User: Which surface of the target, a bacterial nucleotidyltransferase domain protein, does this 86-residue minibinder cover?

Target: MIDKKTIEEVKNRLVKTYNPLAIYIFGSYAWGSPTEDSDLDLLIIIDKSNEKSYSRSIAGHKALFGVGISKDIIIYTKEEFDKISENITTLGYKIKREGELIYARA

Starting binder: SDEDKVEILVIEMLAVPDDQKRAVAHRILKIVRKQKTKEEKIKLIKLTLRLTKELDENKDEELIEMLIYKFLSNNPEVKKDEVVNN

Expert: Mainly through helices 2 and 4, it covers a helical stretch of the target bearing Y54, I58 and H61, the strand from K71 to I74, and loop residues including D39 and K52. All structures and binding changes here are computed from modelled interfaces, not measured.

User: What does R22N/D60A/L63F do?

Expert: It is predicted to weaken binding greatly. Binder R22 loses its salt bridge to target D72, and loop residue D60 gives up target K52 and Y54. F63 lies against target Y54, as leucine did. The lost charge pairs are plausible causes, though no substitution is isolated.

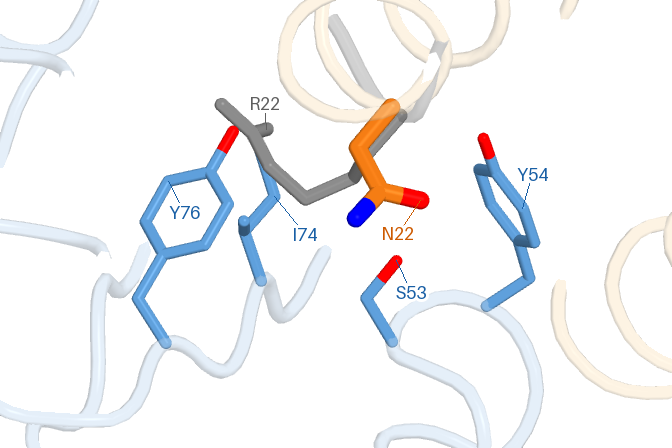
R22N near target Y54 and I74, with the old binder overlaid on the new pose: old side chain gray, new orange, target blue. The close-ups each come from a single predicted structure, whose polar contacts are dashed; the description keeps to bonds found in a majority of the models.

User: And D19E/Y69D?

Expert: Predicted binding is far weaker than for the start. Binder D19 only grazed target S53, whereas Y69 rested on target I58 and K62. Aspartate probably suits that nonpolar contact poorly, but there is no reliable pose to check.

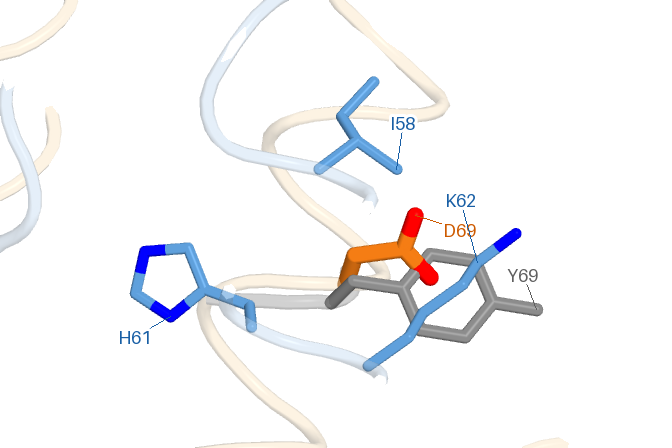
Y69D with target I58, H61 and K62.

User: What about R33Q alone?

Expert: Computed binding goes down. On helix 2, arginine reached target S70, while the shorter glutamine finds no lasting partner.

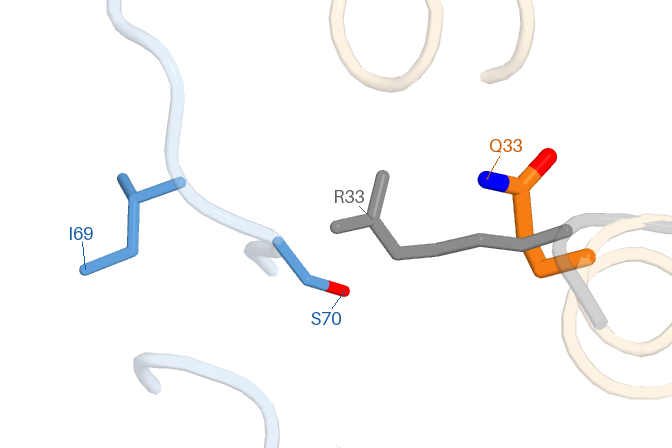
R33Q beside target I69 and S70.

User: How does N74Y fare?

Expert: It is predicted to destabilize the complex severely. Binder N74 sat against target S70 and hydrogen-bonded to the backbone and side chain of K71. A ring may be too bulky there, though the variant's pose is uncertain.

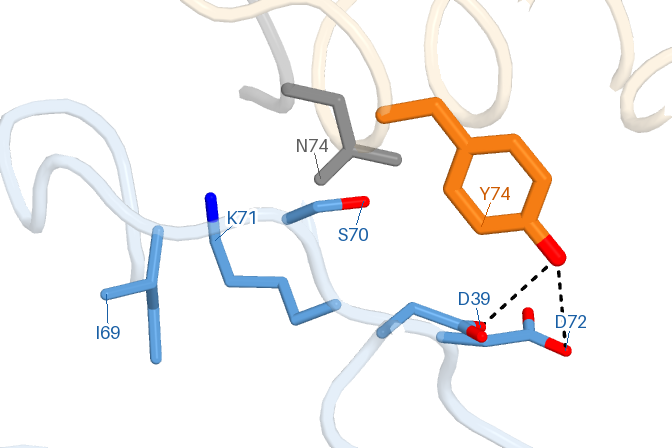
N74Y with target S70, K71 and D72.

User: What happens with K70N/S73D?

Expert: Computed binding falls steeply. Both helix 4 positions still touch target H61, but position 70 loses its bonds to target D72 and the K71 backbone. D73 trades serine's backbone hydrogen bond to target K71 for a salt bridge, and binder K30 parts from target D39. A new charge pair need not mean a net gain.

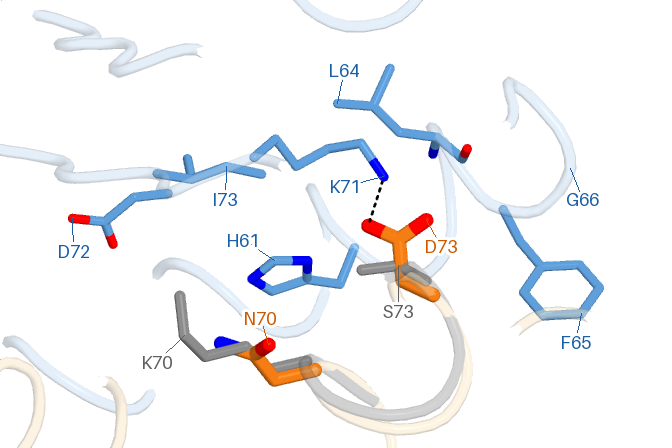
K70N/S73D near target H61, K71 and D72.

User: And D18W/R22H?

Expert: Predicted binding is much weaker. Binder D18 lay against target Y54, and R22 paired with target D72. Short, mostly neutral histidine is unlikely to preserve that pairing, but the new contacts cannot be placed confidently.

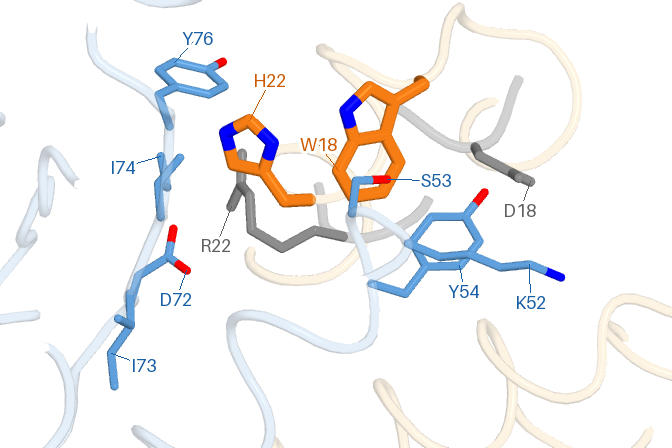
D18W/R22H with target Y54, D72 and I74.

User: What does K70Y do?

Expert: It is predicted to weaken binding sharply. Tyrosine still touches target H61, but exchanges the D72 salt bridge for a hydrogen bond and releases the K71 backbone. The rigid ring may fit poorly between the target's helix and strand.

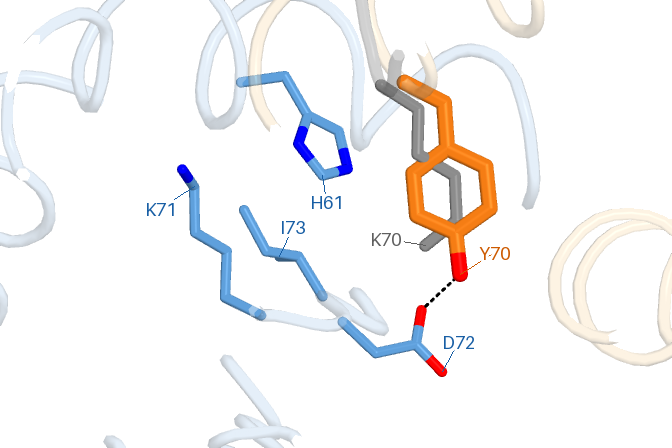
K70Y among target H61, K71 and D72.

User: How about I8A/M66F?

Expert: Computed binding goes up, making this the current lead. Binder position 8 has no stable target contact either way. F66, on helix 4, meets target Y54 and I58 as methionine did. Its ring plausibly fills that hydrophobic patch better, although the trial cannot separate the substitutions.

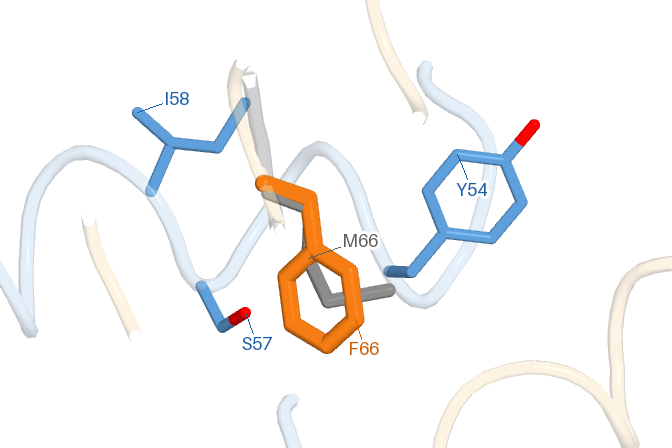
M66F against target Y54, S57 and I58.

User: What does K30R/Y69W/N74A do to that lead?

Expert: Predicted binding is weaker. R30 keeps the salt bridge to target D39. W69 retains target K62 and F65 but leaves I58, and A74 loses asparagine's hydrogen bonds to target K71. Either loss could matter.

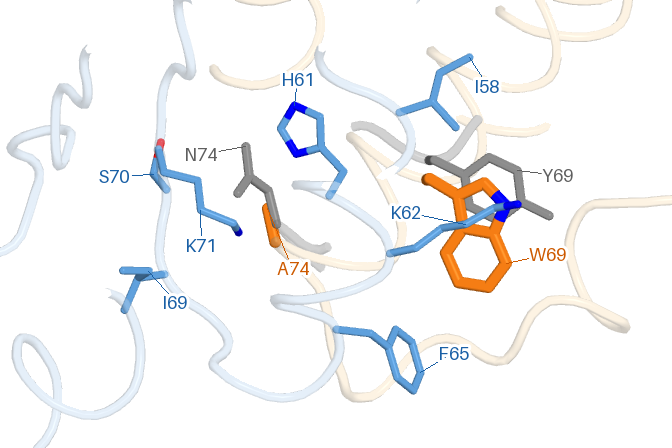
Y69W/N74A near target I58, K62, F65 and K71.

User: And R22Q/K70Y?

Expert: The pair is predicted to destabilize the complex. Q22 shifts to target Y54 and the I73 backbone, while Y70 keeps only target H61. Neither offers target D72 a positive charge, which may explain the decline.

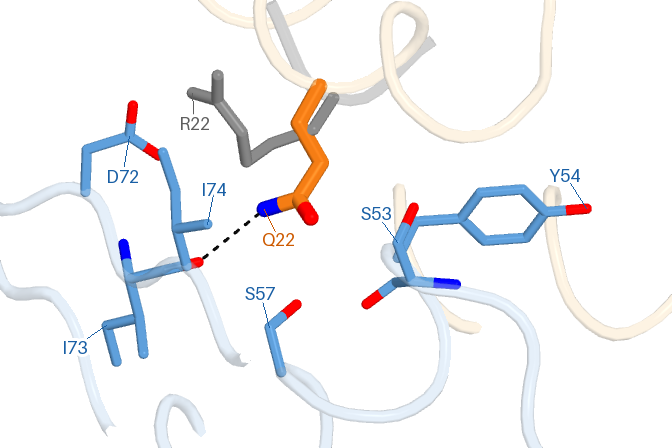
R22Q with target Y54, D72 and I73.

User: What comes of K30S/Y69L?

Expert: Computed binding drops a long way. Serine hardly reaches target D39, lysine's salt-bridge partner. Leucine holds target I58 and K62 but misses F65, and binder S73 loses its hydrogen bond to target H61. Both replacements may be too short.

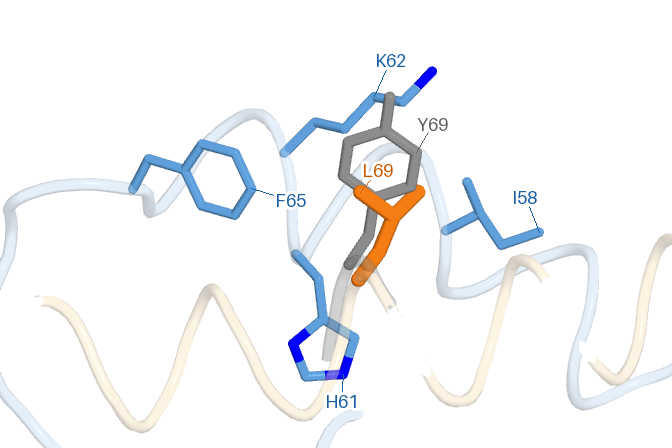
Y69L beside target I58, K62 and F65.

User: What about K21S/F66S?

Expert: Predicted binding is far weaker. Binder position 21 lets go of target Y54. S66 still touches target Y54 and I58, but a small polar group presumably buries little of them. Binder K70 also loses its bonds to the target strand.

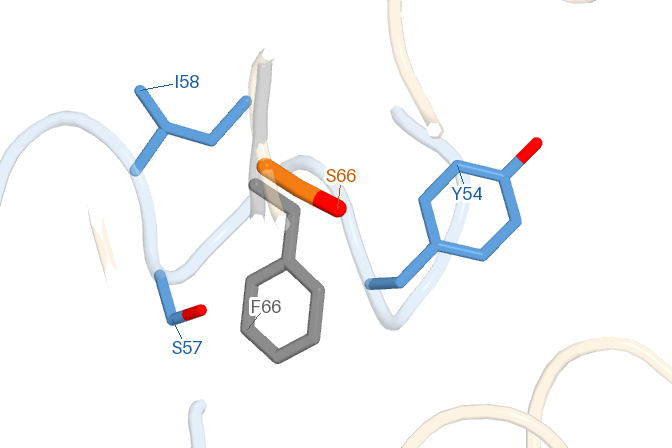
F66S with target Y54, S57 and I58.

User: How does N74Y behave on the current lead?

Expert: Again, it is predicted to weaken binding greatly. Tyrosine contacts target D39, S70, K71 and D72, but the hydrogen bonds from position 74 to K71 disappear, and binder H26 loses target D39 and D72. The ring seems to displace a useful neighbor.

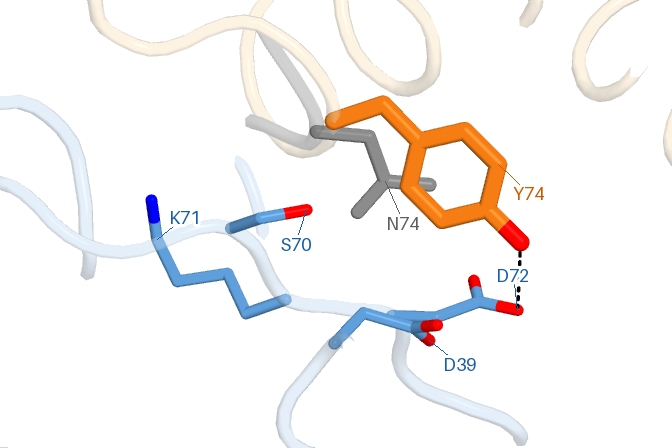
N74Y near target D39, K71 and D72, with the old binder overlaid on the new pose.

User: And K70M?

Expert: It is predicted to stabilize the complex and joins I8A/M66F in the current lead. Methionine stays against target H61 while giving up lysine's bonds to D72 and the K71 backbone, so the contacts alone don't explain the gain. Perhaps a flexible, uncharged chain is easier to bury than lysine and fits better than tyrosine or asparagine.

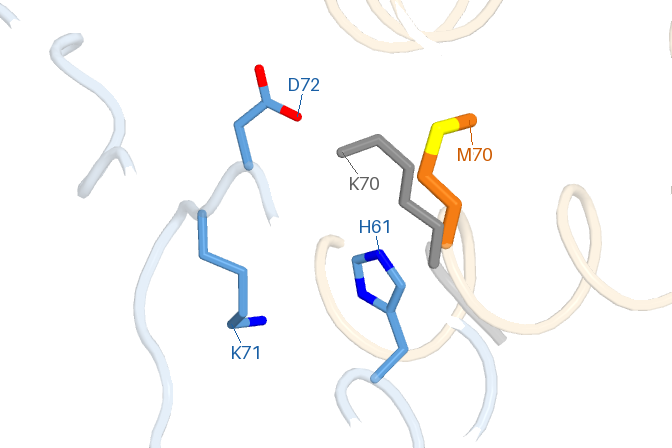
K70M beside target H61, K71 and D72.

User: What does N74L do from there?

Expert: Computed binding goes down sharply. Leucine touches target D39, K71 and D72, but its side chain cannot hydrogen-bond to the K71 backbone, and binder H26 loses its bond to target D39. Alongside the tyrosine and alanine variants, this suggests asparagine's small amide matters.

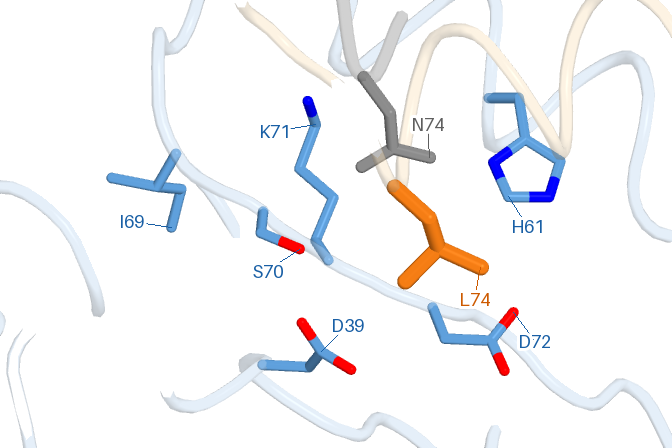
N74L among target D39, K71 and D72.

User: How about L72F?

Expert: Predicted binding is weaker. Either side chain rests on target F65, but with phenylalanine, binder Y69 and S73 lose touch with it. The larger ring may crowd out its helix 4 neighbors.

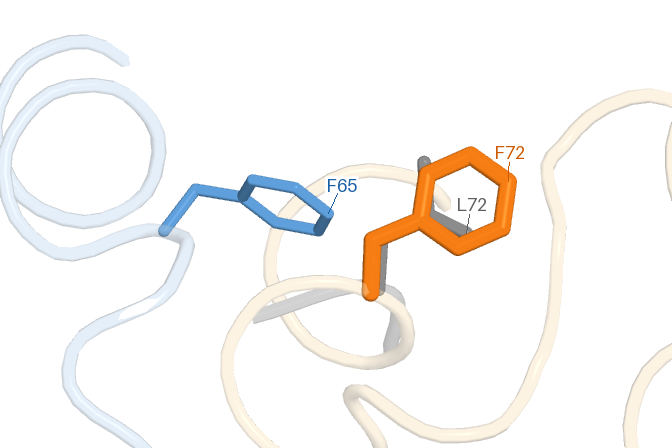
L72F against target F65.

User: And K21V/R33Q/E62N?

Expert: The combination is predicted to strengthen binding and becomes the current lead. V21 keeps the contact with target Y54, and Q33 hydrogen-bonds to target S70, which arginine by now only brushed. N62 loses glutamate's hydrogen bond to target S55, while binder D18 gains a salt bridge to target K52. No single substitution can take credit, and R33Q alone lowered computed binding in the starting design.

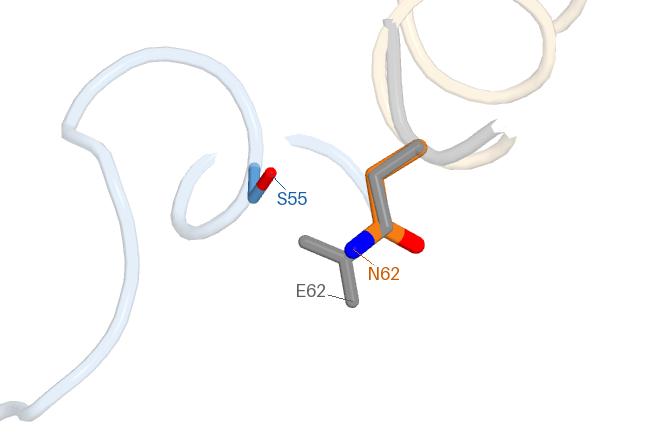
E62N beside target S55.

User: Which design is best overall, and what does this target want?

Expert: The best carries I8A/K21V/R33Q/E62N/M66F/K70M, with a confidently modelled interface and much stronger predicted binding than the start.

Final binder: SDEDKVEALVIEMLAVPDDQVRAVAHRILKIVQKQKTKEEKIKLIKLTLRLTKELDENKDENLIEFLIYMFLSNNPEVKKDEVVNN

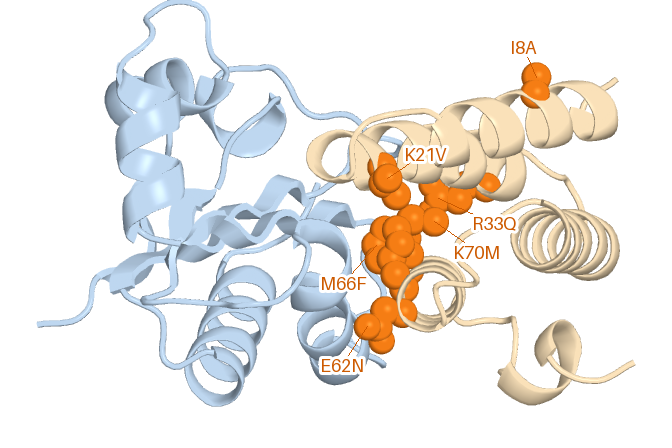
The final complex, target pale blue and binder pale orange, with side chains that differ from the start as orange spheres.

The predictions favor hydrophobic cover for the target's helical stretch: binder V21, L63 and F66 around target Y54, flexible M70 against target H61, and Y69 and L72 sharing target F65.

Around that core, they favor matched polar groups. Acidic binder D18 and D60 pair with target K52, basic R22 with target D72, and K30 with target D39, which also hydrogen-bonds to binder H26. Small, polar S73 and N74 on the binder hydrogen-bond to target H61 and the K71 backbone, respectively.

They disfavor replacing binder N74 or placing aromatic rings at 70 or 72. Combinations that remove the charge at 22, 30 or 60, or shrink 66 or 69, also fare poorly, though those effects are not isolated.